# Shaping a minibinder against an MpsC domain protein

The target is a Na+-translocating membrane potential-generating system MpsC domain-containing protein from Planctomycetota.

Target sequence, possibly one domain of the protein: MRTRGELEAEISAAVIRFKRDYMGRGPQEVRTFLVEDVALVRLRGVLTPAEQRLAQVEDPHRGRDLIKQLRVELIEHGRELLEQAVQRILGVRVLSLHTDISTRTGESVLVFSLSSDPVENDDRDLDRGRTGG

Starting minibinder, 64 residues: SKLEKEIKEFTEDLEKFLLNYYRNKYKDEGLSDEELKKKAKTDKFGKFIFKLAKEFVDLLLKQQ

Predicted structure:
Amino acid sequence: MRTRGELEAEISAAVIRFKRDYMGRGPQEVRTFLVEDVALVRLRGVLTPAEQRLAQVEDPHRGRDLIKQLRVELIEHGRELLEQAVQRILGVRVLSLHTDISTRTGESVLVFSLSSDPVENDDRDLDRGRTGG
Amino acid sequence: SKLEKEIKEFTEDLEKFLLNYYRNKYKDEGLSDEELKKKAKTDKFGKFIFKLAKEFVDLLLKQQ
């Protein structure tokens, strides 16, 4: 049976593979937190050197808007693959995905709303009450 | 230059994304990579992405 920490690590690995294989560049760090019926994934180092330059142009609102527009479109059009990977790992359905990127810090978040708490579906917690021997 | 290399990497990453997206979208049709690239250039989503990419590059070149 897999622990909360093992599930979190598997989600992080899946997000890294998705970003690398599907979007051409992986993040520097991914951390996943499973809290009740939510999976929060925090990514760092997601901006390419070109995007870092664009975030610093003289008209920073336009540069940052383009980065956000492009990233949102890429995630939205790849979301089915990403959600399927999350569902396979957690054994519950993904109801929605919310995402944003900070062009200031180069951090991104993915928030998956889940059909139920995947840790509560872990038979290991139920088995603890049965090990009377 | 450093900027030109960074723009090339950005462009290559974006082309990889679009090829993978259309390969998945048309996976049952047996299309070649050439045909998938043509789909990307004529499709609304692909055209929009190329428009954003052009604006992205134009702004970077103006900064220079």

The site on the target is mostly helical. It offers nonpolar side chains, including Tyr22, Leu54, Leu66, Ile67, Leu70 and Leu74, alongside charged ones such as Arg25, Arg53 and Arg62. The binder meets it with helices 1 and 3.

All structures and binding effects here are computed estimates that await experimental confirmation. Each variant makes one or more swaps in the binder and is compared with the reference, the best design so far.

## 1. p.Glu9Gln, p.Phe45His and p.Phe56Lys

Does this variant hold onto the target as well as the starting design? No, it is predicted to hold on far less well.

Originally, binder Glu9 forms a salt bridge with target Arg25, binder Phe45 rests on target His77, and binder Phe56 covers target Ala50, Glu51 and Leu54. The variant cannot be placed reliably, so its contacts are unknown. Burying a charged lysine may be costly, but no swap is isolated. The starting design remains the reference.

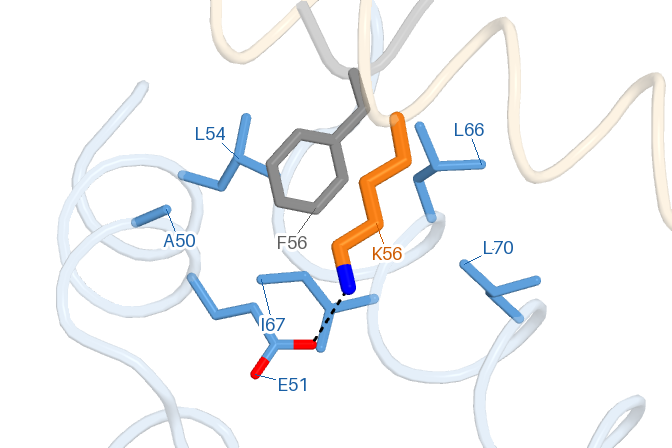
The p.Phe56Lys swap, with the old side chain in gray, the new one in orange, and target residues including Ala50, Glu51 and Leu54 in blue. Here and below, any dashes link polar atoms that lie close in one sampled model; the text counts only contacts that most of the models share.

## 2. p.Phe56Met

Judge this variant: does binding drop? No, predicted binding climbs sharply.

On helix 3, phenylalanine lies against target Ala50, Glu51 and Leu54. Methionine keeps target Leu54 and reaches Leu66, Ile67 and Leu70. Binder Phe10 takes over target Ala50 and Glu51, while binder Leu14 gains target Leu70. A flexible nonpolar chain probably fits this aliphatic patch better than a rigid ring. The swap is carried forward.

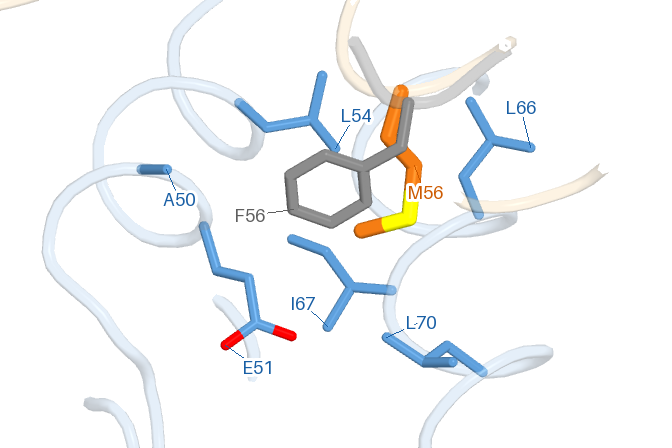
The p.Phe56Met swap beside target Leu54, Leu66, Ile67 and Leu70.

## 3. p.Glu6Tyr, p.Met56Phe and p.Gln63Val

Would these swaps disrupt binding? Yes, modelled binding is severely disrupted.

Restoring binder Phe56 gives up target Ile67 and Leu70, and binder Phe10 loses target Ala50 and Glu51. Binder Tyr6 still touches target Arg53 but cannot form glutamate's salt bridge, while binder Val63 keeps contact with target Val57. Given variant 2, the reversal at position 56 probably explains much of the loss. The reference stands.

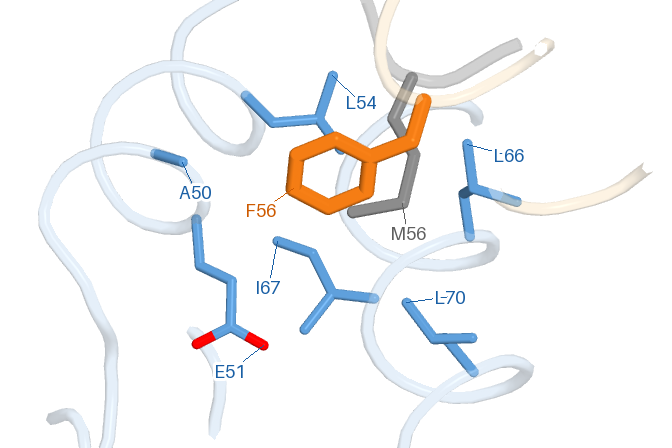
The p.Met56Phe swap beside target Ala50, Glu51, Ile67 and Leu70.

## 4. p.Asp13Glu and p.Asn24His

Does this pair damage the interface? No, it is expected to benefit binding.

Both old residues, on helix 1, only graze the target. The longer Glu13 lies against target Gly24 and Arg25 and forms a salt bridge with Arg71, while binder His24 meets target Leu81. Binder Asn20 also gains a hydrogen bond to the target's Tyr22 backbone, though binder Phe45 loses target Glu73. Extra reach may help at either position, and both swaps join the reference.

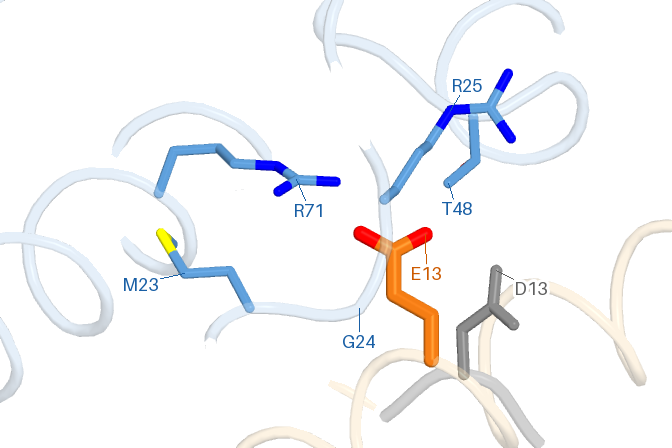
The p.Asp13Glu swap near target Gly24, Arg25 and Arg71.

## 5. p.Asn20Val, p.Leu59Tyr and p.Leu60Met

Does this variant grip the target as well as before? No, its predicted grip is much weaker.

Valine cannot make binder Asn20's side-chain hydrogen bonds to the target backbone at Asp21 and Tyr22. On helix 3, Met60 loses leucine's contact with target Arg53. Binder Tyr59 adds target Gly63 and a hydrogen bond to the target's Asp59 backbone. Lost polar bonds or awkward bulk could outweigh those gains. None of the swaps is kept.

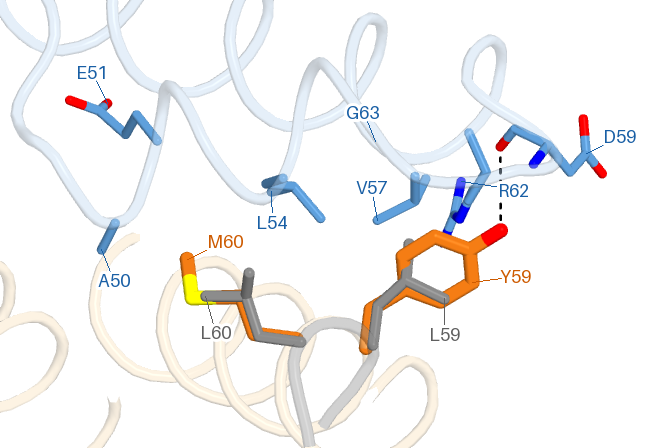
The p.Leu59Tyr and p.Leu60Met swaps near target Ala50, Leu54, Asp59 and Gly63.

## 6. p.Glu13Pro, p.Lys16Glu and p.Met56Arg

Judge these swaps together: does binding drop? Yes, computed binding falls steeply.

Binder Arg56 makes hydrogen bonds to target Gln69 and the Leu66 backbone, but abandons Ile67 and Leu70. Binder Pro13 loses the salt bridge to target Arg71 and may distort helix 1. Binder Glu16 touches target Gly24 as lysine does. Both the proline and the charge at a nonpolar patch are plausible causes. The reference is unchanged.

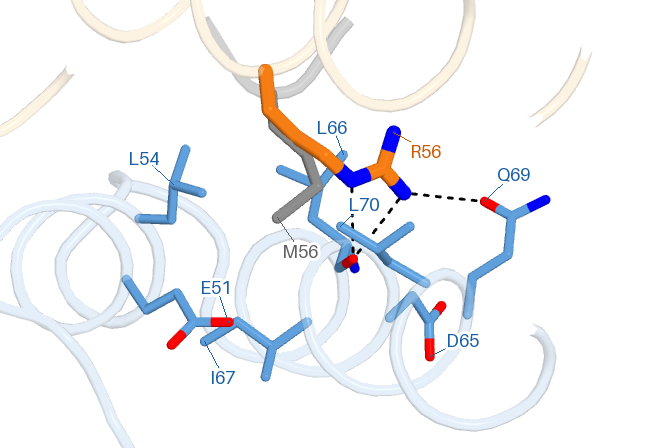
The p.Met56Arg swap among target Leu66, Ile67, Gln69 and Leu70.

## 7. p.Lys16Met, p.Phe45Asn and p.Leu60Tyr

Would this combination disrupt binding? Yes, the prediction is a large loss.

Binder Tyr60 loses leucine's contact with target Leu54. Binder Met16 and Asn45 still meet target Gly24 and His77, respectively, though asparagine offers less nonpolar surface than phenylalanine. Elsewhere, binder Ile49 leaves target Leu70, and binder Glu13 nears the like charge of target Glu51. Packing seems disturbed in several places, with no single swap clearly responsible. All are dropped.

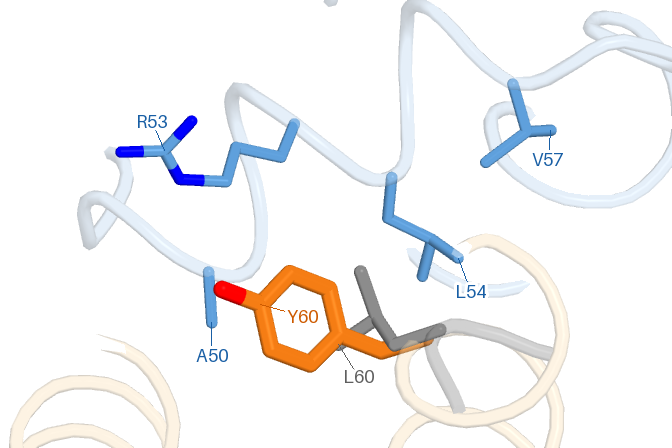
The p.Leu60Tyr swap beside target Ala50, Arg53 and Leu54.

## 8. p.Phe17Ile, p.Tyr21Phe and p.Phe48Leu

Can you tell whether these swaps damage the interface? They are predicted to improve it.

Where binder Tyr21 meets only target His77, phenylalanine also reaches Tyr22, Leu74 and Gly78. One turn away, binder Ile17 keeps target Tyr22 and Met23 and trades Leu74 for Gly24. Binder Leu48 retains target Glu73, and binder Ile49 gains target Leu74. A smaller neighbor and the loss of a hydroxyl may let the ring at position 21 settle in. All three swaps are carried forward.

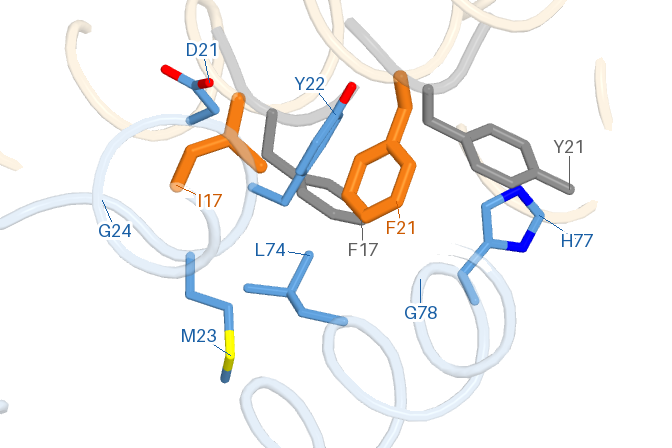
The p.Phe17Ile and p.Tyr21Phe swaps near target Tyr22, Leu74 and His77.

## 9. p.Phe45Thr and p.Gln63Asn

Does this variant hold on as well as the reference? No, it is modelled as holding on less well.

Binder Thr45 still touches target His77, but has no ring to lay against it. The shorter Asn63 keeps target Val57 while losing Glu58, including a hydrogen bond to its backbone. Either reduction in size could matter, despite new contacts from binder Leu14 and Ile49. Neither swap is kept.

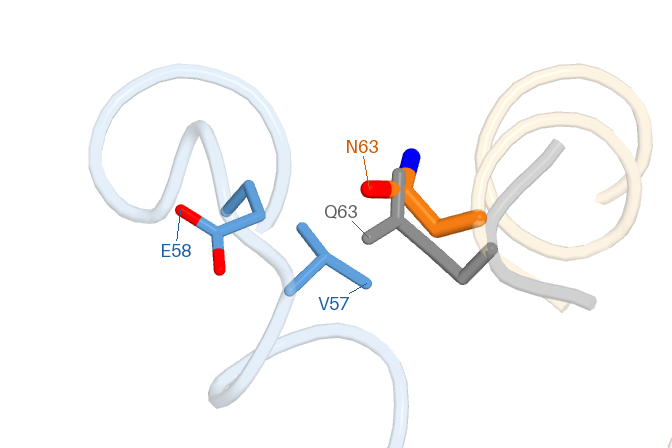
The p.Gln63Asn swap beside target Val57 and Glu58.

## 10. p.Glu55Gln

Judge this swap: does binding drop? No, predicted binding holds about steady.

On helix 3, the salt bridge to target Arg62 becomes a hydrogen bond, and contact with target Leu66 persists. Binder Leu60 loses target Ala50. A neutral polar partner apparently serves this arginine about as well as a charged one. The reference keeps Glu55.

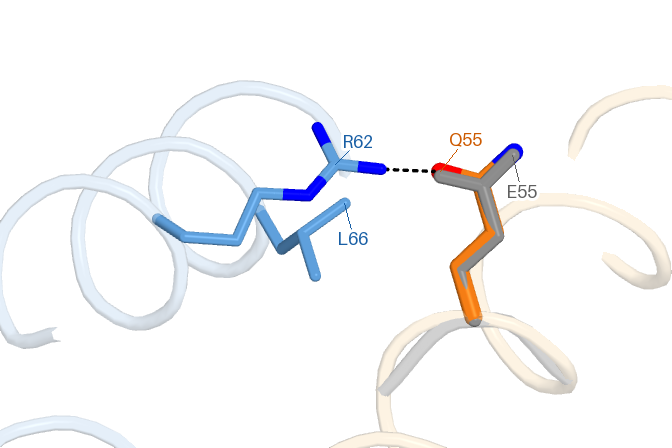
The p.Glu55Gln swap beside target Arg62 and Leu66.

## 11. p.Lys25Asp

Would this charge reversal disrupt binding? No, computed binding looks undisturbed.

Binder Lys25, on helix 1, has no lasting contact with the target, whereas aspartate forms a hydrogen bond to target His77. Binder Glu13 exchanges its hydrogen bond to the target's Arg25 backbone for a salt bridge and loses target Gly24. Gains and losses may roughly cancel. The swap is not adopted.

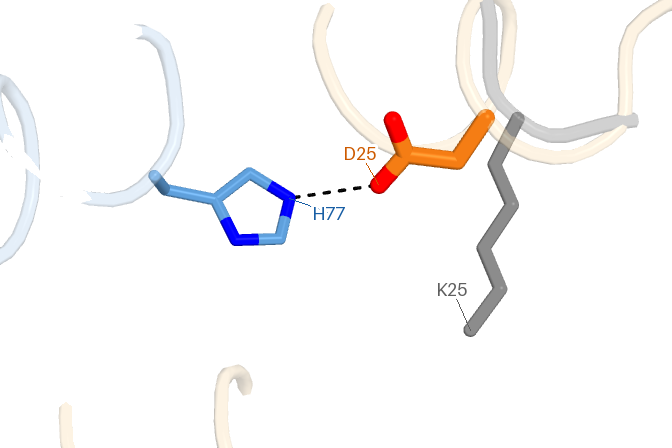
The p.Lys25Asp swap near target His77.

## 12. p.Glu6Ile and p.Phe21Trp

Do these swaps damage the interface? Yes, binding is expected to suffer.

Binder Ile6 keeps target Pro49 and Ala50 but forfeits the salt bridge to Arg53. Binder Trp21 gains target Phe18 and a hydrogen bond to the Tyr22 backbone, yet loses Leu74. The missing charge pair, the larger ring's fit, or both may be responsible. The reference stays.

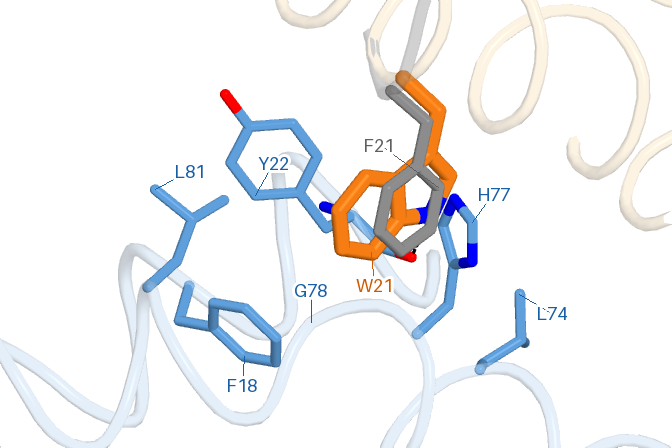
The p.Phe21Trp swap among target Phe18, Tyr22, Leu74 and His77.

## 13. p.Leu14Met and p.Glu55Gln

Does this variant still hold onto the target? Yes, about as well as before in the prediction.

Binder Met14 meets target Leu70 just as leucine does, suggesting that either nonpolar chain suffices. Binder Gln55 stays against target Leu66 without bonding to Arg62, a further hint that this salt bridge is dispensable. Neither swap is carried forward.

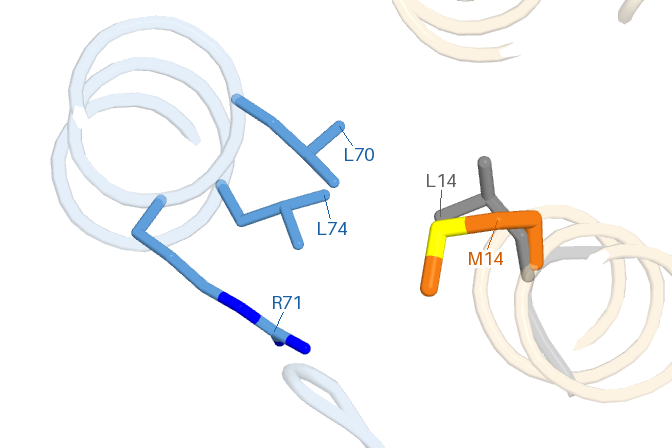
The p.Leu14Met swap near target Leu70, Arg71 and Leu74.

## 14. p.Lys2Gln

Judge this variant: does binding fall? No, modelled binding stays roughly level.

Binder Lys2 sits near the like charge of target Arg53, and neutral glutamine only brushes that arginine. Any repulsion relieved is probably small, as water can screen charges at an exposed helix end. The reference keeps Lys2.

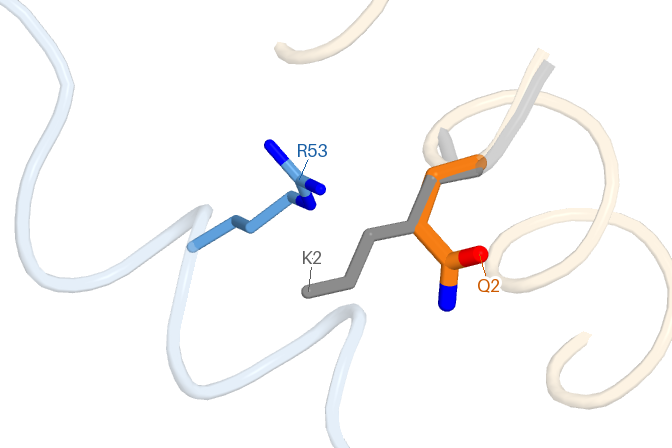
The p.Lys2Gln swap beside target Arg53.

## 15. p.Lys2Gln, p.Leu14Met and p.Gln63Asn

Would combining these swaps disrupt binding? No, predicted binding is essentially unchanged.

Binder Gln2 removes the like charge near target Arg53, and binder Met14 keeps target Leu70. Binder Asn63 again loses target Glu58 and its backbone hydrogen bond. Tolerance of that loss points toward p.Phe45Thr as the liability in variant 9, although compensation here is possible. The reference is retained.

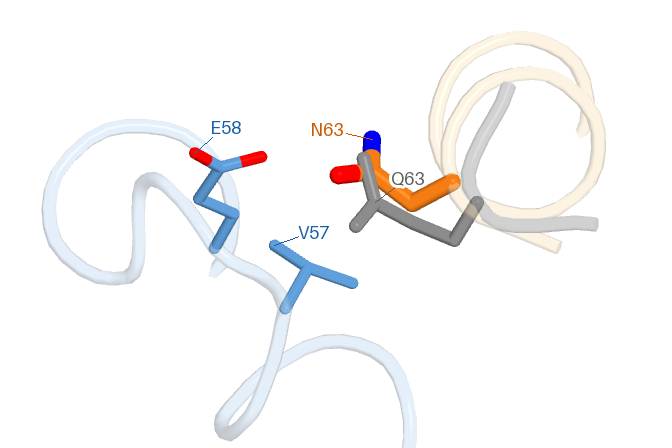
The p.Gln63Asn swap with target Val57 and Glu58.

## 16. p.Glu15Phe

Can you tell whether this swap damages the interface? Binding is expected to hold.

Neither side chain at this helix 1 position makes a consistent contact with the target. Added nonpolar surface presumably contributes little without a partner to bury it against. The swap is left out.

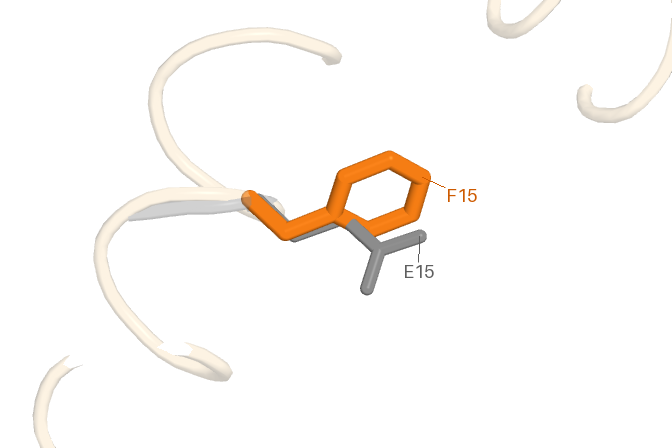
The p.Glu15Phe swap, with no target residue close enough to be drawn.

## 17. p.Ile17Phe and p.Phe45Tyr

Does this variant hold on as well as before? No, its computed hold is far weaker.

Binder Phe17 regains target Leu74 and adds a backbone hydrogen bond with target Tyr22, but binder Phe21 loses that leucine. Binder Glu13 loses target Gly24 and its bond to the Arg25 backbone. Binder Tyr45 keeps target His77 and bonds to the Glu73 backbone. The rings at positions 17 and 21 may compete for space, though the tyrosine could also contribute. Neither swap is kept.

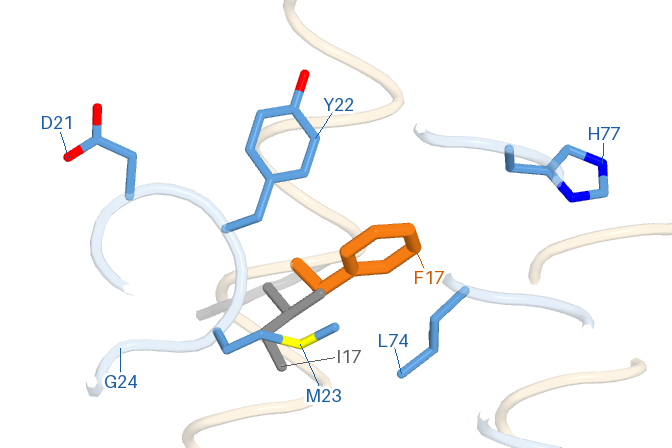
The p.Ile17Phe swap near target Tyr22, Met23, Gly24 and Leu74.

## What this target wants from a binder

The best design is variant 8, which carries p.Asp13Glu, p.Phe17Ile, p.Tyr21Phe, p.Asn24His, p.Phe48Leu and p.Phe56Met. It is predicted to bind far better than the start, with a confidently modelled interface.

Final sequence: SKLEKEIKEFTEELEKILLNFYRHKYKDEGLSDEELKKKAKTDKFGKLIFKLAKEMVDLLLKQQ

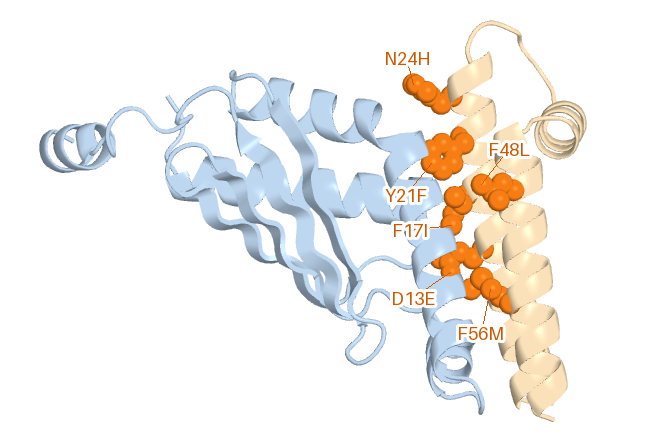
The final complex, with the target in pale blue, the binder in pale orange, and side chains that differ from the start as orange spheres.

The predictions favor a closely fitted nonpolar core. The clearest preference is for flexible Met56 in the binder, against target Leu54, Leu66, Ile67 and Leu70. Binder Phe10, Leu14, Ile49, Leu52, Leu59 and Leu60 complete that surface. Grouped swaps also favor compact Ile17 beside aromatic Phe21, facing target Tyr22, and binder Phe45 against target His77.

Around the core, the favored designs have polar side chains that reach a partner: binder Glu6 to target Arg53, binder Glu13 to the target's Gly24–Arg25 loop, binder Asn20 to the target's Asp21 backbone, and binder His24 to target Leu81. These preferences also rest on grouped swaps. Binder positions 2, 14, 15, 25 and 55 tolerate the alternatives tried, and position 63 appears to accept asparagine.

The predictions argue against phenylalanine at binder position 56 and, less directly, against a positive charge there, proline at 13, threonine at 45, and bulkier rings at 17, 21, 59 or 60. They favor preserving the nonpolar fit over adding hydrogen bonds at its expense.